The surface covered by this 94-residue minibinder combined an acidic strand, a cluster of aromatic side chains and an arginine-rich loop bearing a tryptophan. It belonged to 2-amino-4-hydroxy-6-hydroxymethyldihydropteridine pyrophosphokinase from Haemophilus influenzae.

Target sequence: MITAYIALGSNLNTPVEQLHAALKAISQLSNTHLVTTSSFYKSKPLGPQDQPDYVNAVAKIETELSPLKLLDELQRIENEQGRVRLRRWGERTLDLDILLYGNEIIQNERLTIPHYDMHNREFVIVPLFEIASDLVLPNSQIITELVKQFADHKMIKLNP

Starting binder: MRELEELIERGEFATRRFMDRVIDLMEEFEEAVNRAAPRLSPADVESLYGRIYRIYQIYRWYRAAQSAENARRDAEMIVKLMREFLAAFRRALQ

Structure prediction before any mutation:
């Protein structure tokens, strides 16, 4: 079993329900156990003001799936929950990303672990700190130090 | 591509126009791979689709960005990955 961390995000079609459905699907993966999840955090994106608010969370899992097999399963969940009808790359019902996979550093055309620029994103670091306050990343960054950048974040923690 | 670079230079990287252009290009890339697939190895086809998906992964975080600094960095990474896709596609066709 390898410990992995998954980022979940949604800003379409009842985002809280989408995240709950995704967590249930993750918990039902073979050779994988959902250990814990963070609170859900709501935030307003910078871009066009007609974008709905995002809801984000981080899940801790233990898995026997390889990194690419885990990615395949997460992509399947995204597709099954995505009721995209208009544009293939435009609709986003649910986003699932592998943040970390054990202590591995992976760089290829399908997968970057630790996930791209994750240390700069409050919607990742704040929920990750909530469930893994002792975490040390493969590049030796410490979660308790990373989270200090976001002391003044404006995300709203939602009630479970 | 040149339009995306010009938008970034003008500070217009967190706009509906930029978002729409990124989506248009990803669709164009996918269609180009679909048309070329009979002439490409299965490994090259898989790699090229993976590169498009990588752009999409950055695009999702770009849309969620809460600061101009993050959005700019994401937009620049999207353009970089698009250039890398085009270079890889040209190599696969040789």
């Amino acid at each position: 079993m390898i410990t992995a961390y998954i980022a979940l995000g949604s800003n379409l079609n009842t985002p809280v329900e989408q995240l709950h459905a995704a967590l249930k699907a993750i918990s039902q993966l073979s050779n994988t156990h959902l250990v814990t999840t963070s609170s859900f955090y709501k935030s307003k994106p910078l871009g066009p003001q007609d974008q709905p608010d995002y809801v984000n969370a981080v899940a801790k899992i233990e898995t026997e799936l390889s990194p690419l097999k885990l990615l395949d399963e997460l992509q399947r969940i995204e597709n099954e929950q995505g009721r995209v009808r208009l544009r293939r790359w435009g609709e986003r019902t649910l986003d699932l990303d592998i943040l970390l996979y054990g202590n591995e550093i992976i760089q290829n055309e399908r997968l970057t672990i630790p996930h791209y620029d994750m240390h700069n994103r409050e919607f990742v670091i704040v929920p990750l700190f909530e469930i893994a306050s002792d975490l040390v990343l493969p590049n030796s960054q410490i979660i308790t130090e990373l989270v200090k950048q976001f002391a003044d974040h404006k995300m709203i923690k939602l009630n479970p | 591509m040149r339009e995306l670079e010009e938008l970034i230079e003008r500070g217009e990287f967190a706009t509906r126009r930029f978002m729409d252009r990124v989506i248009d290009l990803m669709e164009e890339f996918e269609e180009a791979v679909n048309r070329a697939a009979p002439r490409l190895s299965p490994a090259d086809v898989e790699s090229l689709y993976g590169r498009i998906y990588r752009i999409y992964q950055i695009y999702r975080w770009y849309r969620a960005a809460q600061s101009a600094e993050n959005a700019r960095r994401d937009a620049e990474m999207i353009v970089k990955l698009m250039r890398e896709f085009l270079a890889a596609f040209r190599r696969a066709l040789q």

Binder helix 2 lay along target R87 to G90, helix 3 reached target D95, D97 and F123, and helix 4 met target Y116 and R121. All structures and binding outcomes here were computed, not measured.

## Design 1

With W61→F + A64→K, the binder was predicted to bind slightly more avidly. In helix 3, F61 gave up tryptophan's hydrogen bond to target D97 and its packing against L99 and M118, but added target Y116 to neighbours that included H115 and F123. A phenyl ring plausibly suited this aromatic cluster. K64 touched target Y54 and F123, as alanine had. This design became the running best.

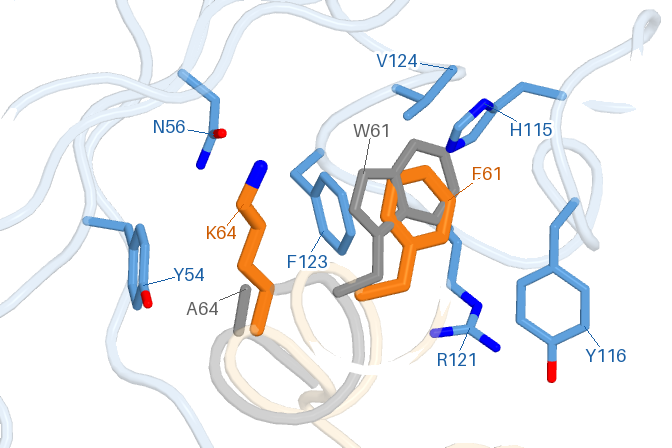
W61→F + A64→K near target Y54, Y116 and F123, with old side chains gray, new ones orange and target residues blue. Here and below, any dashes link polar atoms that lie close in one sampled model; the description keeps to bonds found in a majority of the models.

## Design 2

As a result of Q66→E + A71→S, predicted affinity was neither gained nor lost. Binder loop residue 66 traded a hydrogen bond to target S43 for one to the backbone of target E122, whose like charge may have offset any benefit. Binder residue 71 only grazed target L46 in either form. Neither edit was kept.

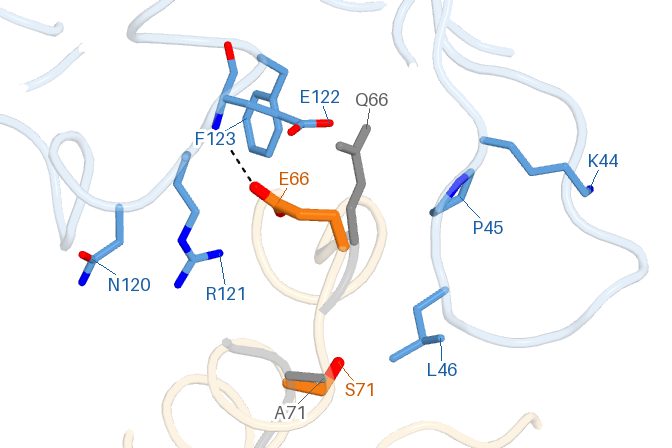
Q66→E + A71→S beside target L46 and E122.

## Design 3

In silico, I23→V + Q66→E left affinity about the same. The smaller V23 in helix 2 still rested against target R87 and W89 and also reached G90, while E66 repeated its exchange of hydrogen bonds. Valine appeared sufficient for this loop, but the running best stood.

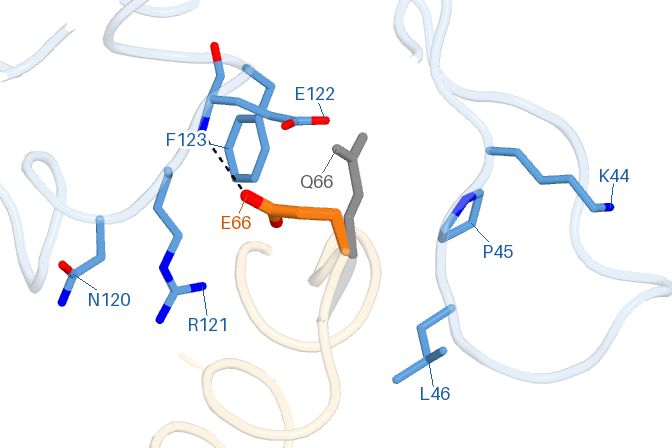
Q66→E near target K44 and E122.

## Design 4

With I23→Q + E27→W, the binder was expected to bind much as before. Polar Q23 made only glancing contact with the target loop. W27 lay against target R87, R88 and W89, but the salt bridges from binder positions 24 and 27 to R87 disappeared. Broader packing may have compensated for the lost charge pairs. The edits were dropped.

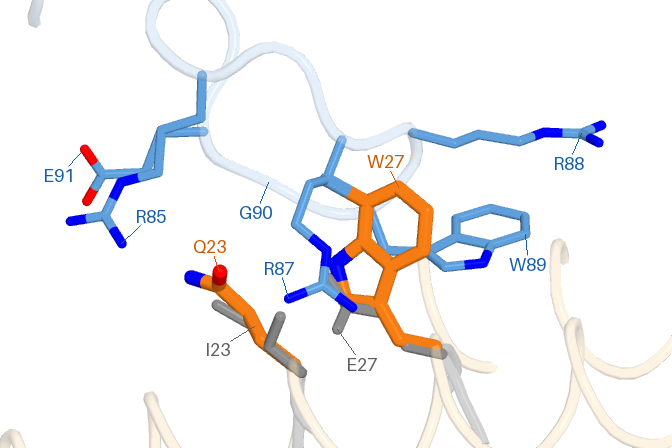
I23→Q + E27→W along target R87, R88 and W89.

## Design 5

As a result of R16→N + F61→L, predicted affinity fell. The short, neutral N16 lost the salt bridge to target D50 and scarcely reached P48. L61 retained target H115, Y116 and F123 but lost R121 and V124, suggesting that it filled the site less completely. Either edit could have been responsible, and neither was kept.

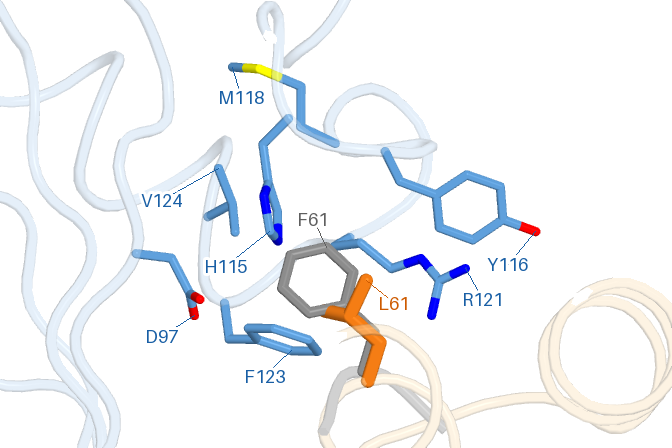
F61→L among target H115, Y116 and F123.

## Design 6

In silico, K64→A + A68→S did not appreciably alter affinity. Alanine preserved the packing against target Y54 and F123, and binder residue 68, in helix 4, still only brushed target L46. Lysine thus seemed dispensable, which pointed tentatively to F61 as the source of the gain in design 1. The running best was unchanged.

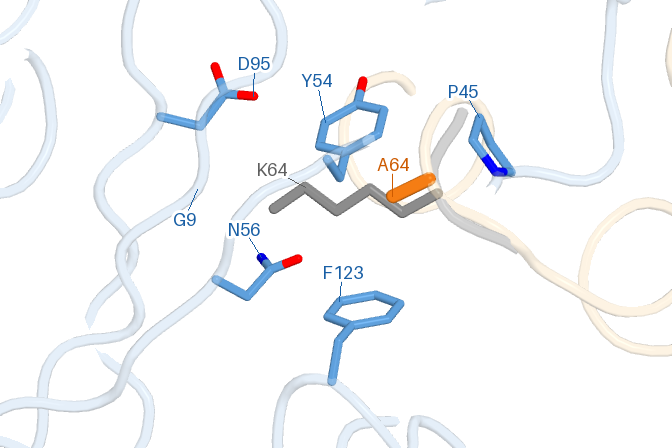
K64→A beside target Y54 and F123.

## Design 7

With I23→V + R60→K, the modelled binder bound slightly more avidly. K60 in helix 3 preserved salt bridges to target E78 and D97 and avoided arginine's close approach to the positive target R92. The bridge to target D95 passed to binder K64, and V23 again added target G90. Since valine had brought no evident gain in design 3, reduced repulsion at position 60 was a plausible explanation. Both edits entered the running best.

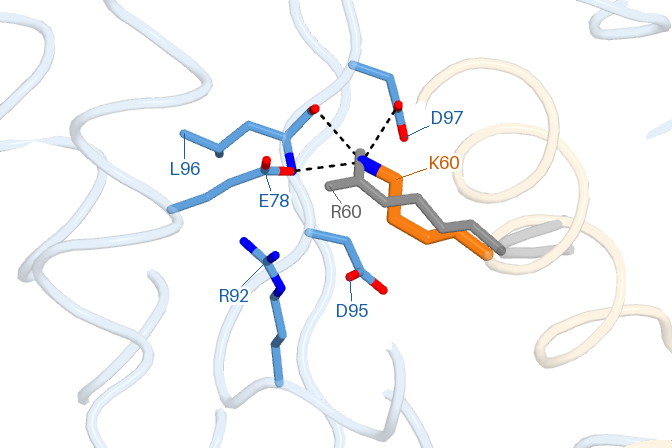
R60→K among target E78, R92, D95 and D97.

## Design 8

As a result of Q66→E + F85→H, predicted affinity rose. E66 again bonded to the backbone of target E122, while binder position 85 in helix 4 had no stable target contact before or after. Elsewhere, binder Y53 gained a hydrogen bond to target Q75, and binder R63 replaced K64 as the partner of target D95. Designs containing Q66→E had twice been neutral, so contacts at the edited sites did not explain the gain. Both edits were carried forward.

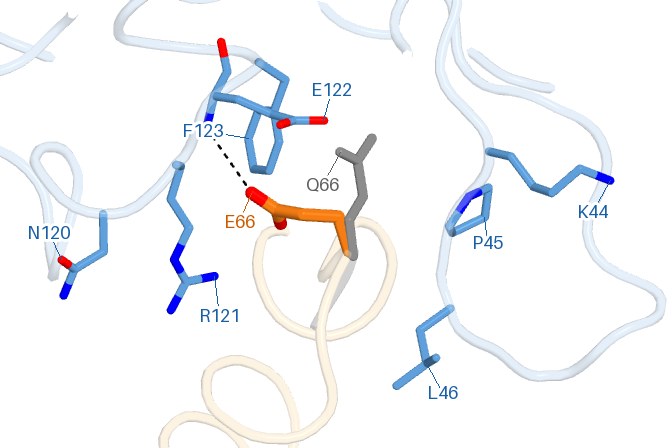
Q66→E beside target R121, E122 and F123.

## Design 9

In silico, Y59→A + K64→R made little difference to affinity. Trimming Y59 in helix 3 removed only a marginal contact with target W89. R64 kept lysine's contacts and added a salt bridge to target D97, but binder R16 and M19 came away from target P48, perhaps cancelling the benefit. The running best stood.

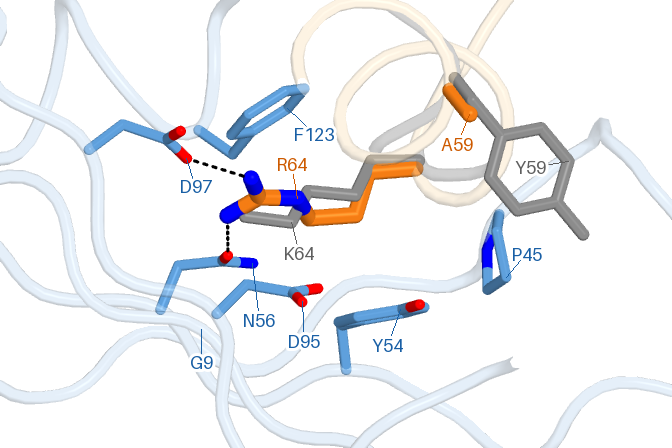
Y59→A + K64→R, with target Y54, N56 and D97.

## Design 10

With I58→W + D74→Y, the binder was predicted to bind far less avidly. I58 in helix 3 and D74 in helix 4 had both rested against target Y116, with D74 also hydrogen-bonding to it and pairing with target R121. The edited binder could not be placed reliably, so its contacts were unknown. Two bulky rings may have crowded the site, and tyrosine could not replace the negative charge. Both edits were discarded.

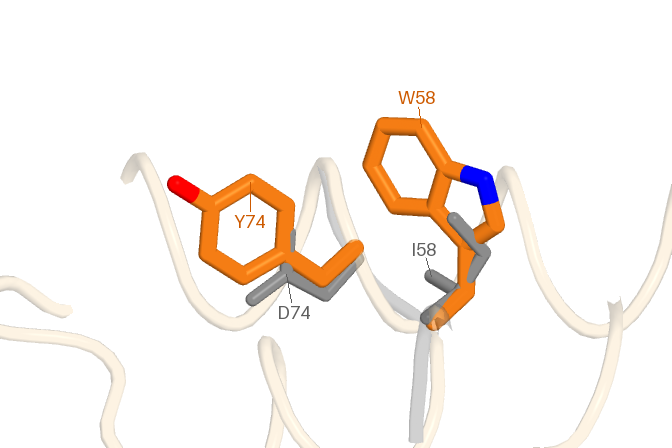
I58→W + D74→Y, with the old binder laid onto the new pose and no target residue near enough to draw.

## Design 11

As a result of Y53→Q + F61→Y, computed affinity declined. Binder residue 53 in helix 3 left its hydrogen-bond partner, target Q75, and touched target W89 instead. Y61 gained a hydrogen bond to target H115 but lost V124. A hydroxyl may have suited this partly hydrophobic site poorly, although the loss at Q75 could equally have mattered. Neither edit was kept.

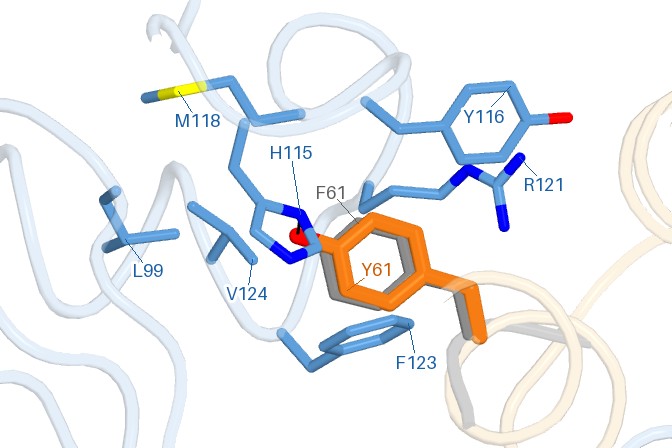
F61→Y among target H115, F123 and V124.

## Design 12

In silico, E30→D + K64→A left affinity essentially unchanged. The shorter D30 in helix 2 kept the salt bridge to target R88 but lost the hydrogen bond to W89, and A64 lost one to target N56. New bonds from binder E27 to the target loop's backbone may have compensated. The running best was retained.

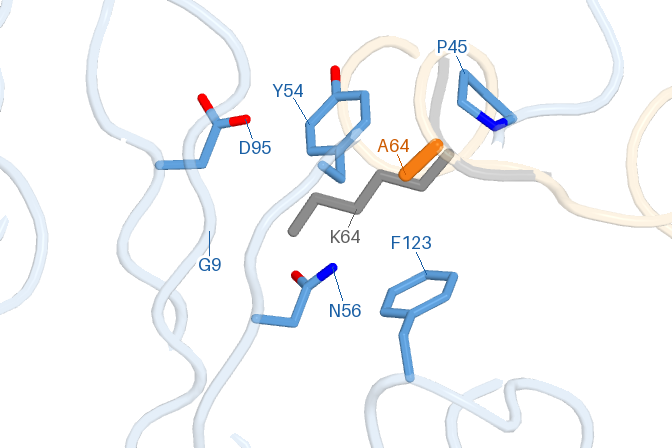
K64→A near target Y54, N56 and F123.

## Design 13

With V23→D + I58→W, the binder was expected to bind far less avidly. D23 abandoned valine's packing against target R87, W89 and G90 for a salt bridge with target R85. W58 lay against target H115 and D117 instead of Y116. Both designs containing W58 had fared very poorly, suggesting excess bulk, though neither isolated that edit. The pair was dropped.

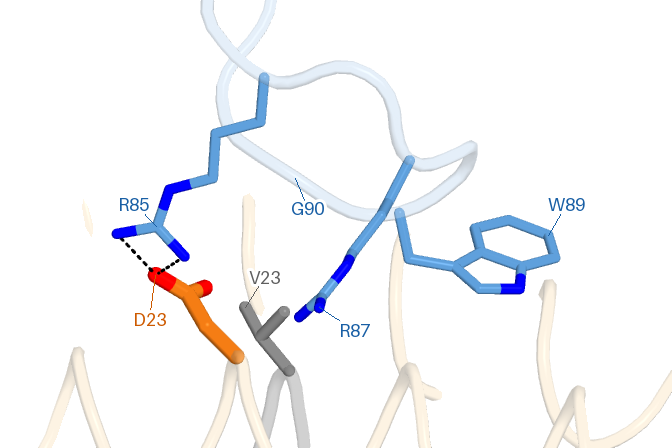
V23→D beside target R85, R87 and W89.

## Design 14

As a result of K64→Q + E66→Q, a little predicted affinity was lost. Q64 kept lysine's contacts with target Y54, N56 and F123, while Q66 bonded to target S43 and the K44 backbone instead of the E122 backbone. Elsewhere, binder R54 and K60 lost hydrogen bonds to target T112 and L96, respectively. The contacts offered no clear cause, and the running best stood.

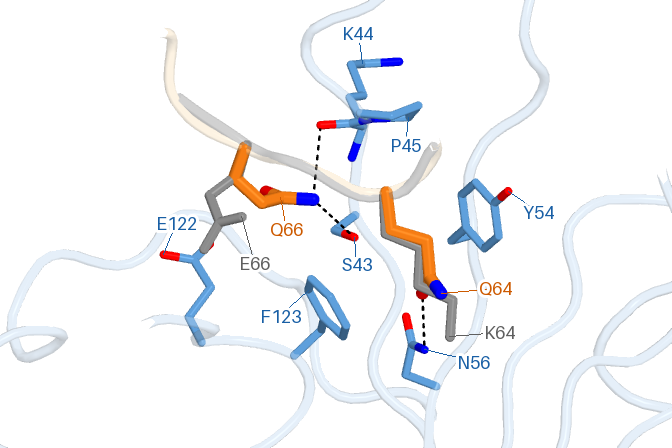
K64→Q + E66→Q near target S43, Y54, N56 and E122.

## Design 15

In silico, E27→Y + D74→N lowered affinity greatly. Y27 packed along target R87 to W89 and bonded to their backbone, but lost the salt bridge to R87. N74 hydrogen-bonded to target D117 and R121, giving up both Y116 and the charge pairing with R121. Replacing E27 had been tolerated in design 4, so the loss of D74 was the likelier cause. Neither edit was kept.

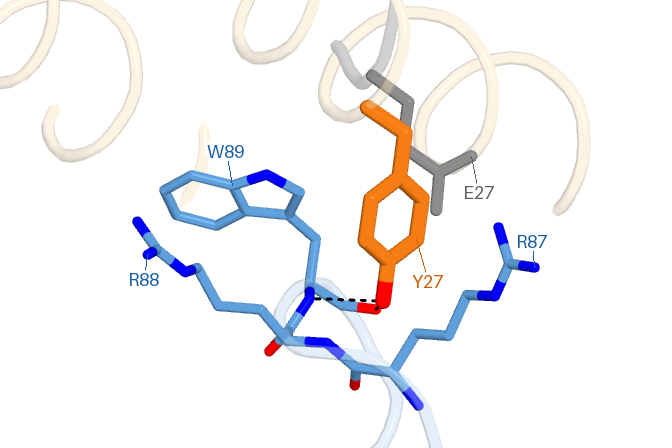
E27→Y against target R87, R88 and W89.

## What the predictions favored

Design 8 was the best overall, with a confidently modelled interface and far better predicted binding than the start. It carried I23→V + R60→K + W61→F + A64→K + Q66→E + F85→H.

Final binder: MRELEELIERGEFATRRFMDRVVDLMEEFEEAVNRAAPRLSPADVESLYGRIYRIYQIYKFYRKAESAENARRDAEMIVKLMREHLAAFRRALQ

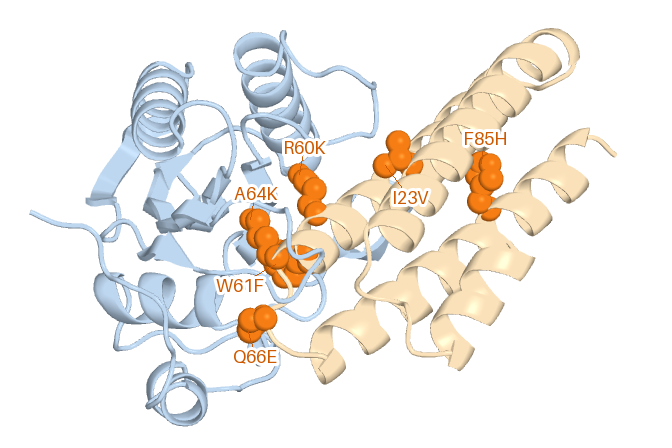
The final complex, with the target pale blue, the binder pale orange and side chains that differ from the start as orange spheres.

Because edits came in pairs, preferences at single positions remained inferences. Around target Y116, R121 and F123, the predictions favored phenylalanine at binder position 61, a compact hydrophobic residue at 58 and aspartate at 74. They also favored binder K60 against target E78 and D97, binder Y53 against target Q75, and binder R16 against target D50. The target's W89 loop suited a small hydrophobic residue at binder position 23, with acidic neighbours facing its arginines.

Binder position 64 tolerated alanine, lysine and arginine, while the benefit of E66 with H85 remained unexplained. The changes to avoid were bulk at binder position 58, removal of the acid at 74, a charge at 23, and leucine or tyrosine at 61. New hydrogen bonds or salt bridges did not reliably improve predicted binding when they came at the cost of existing packing.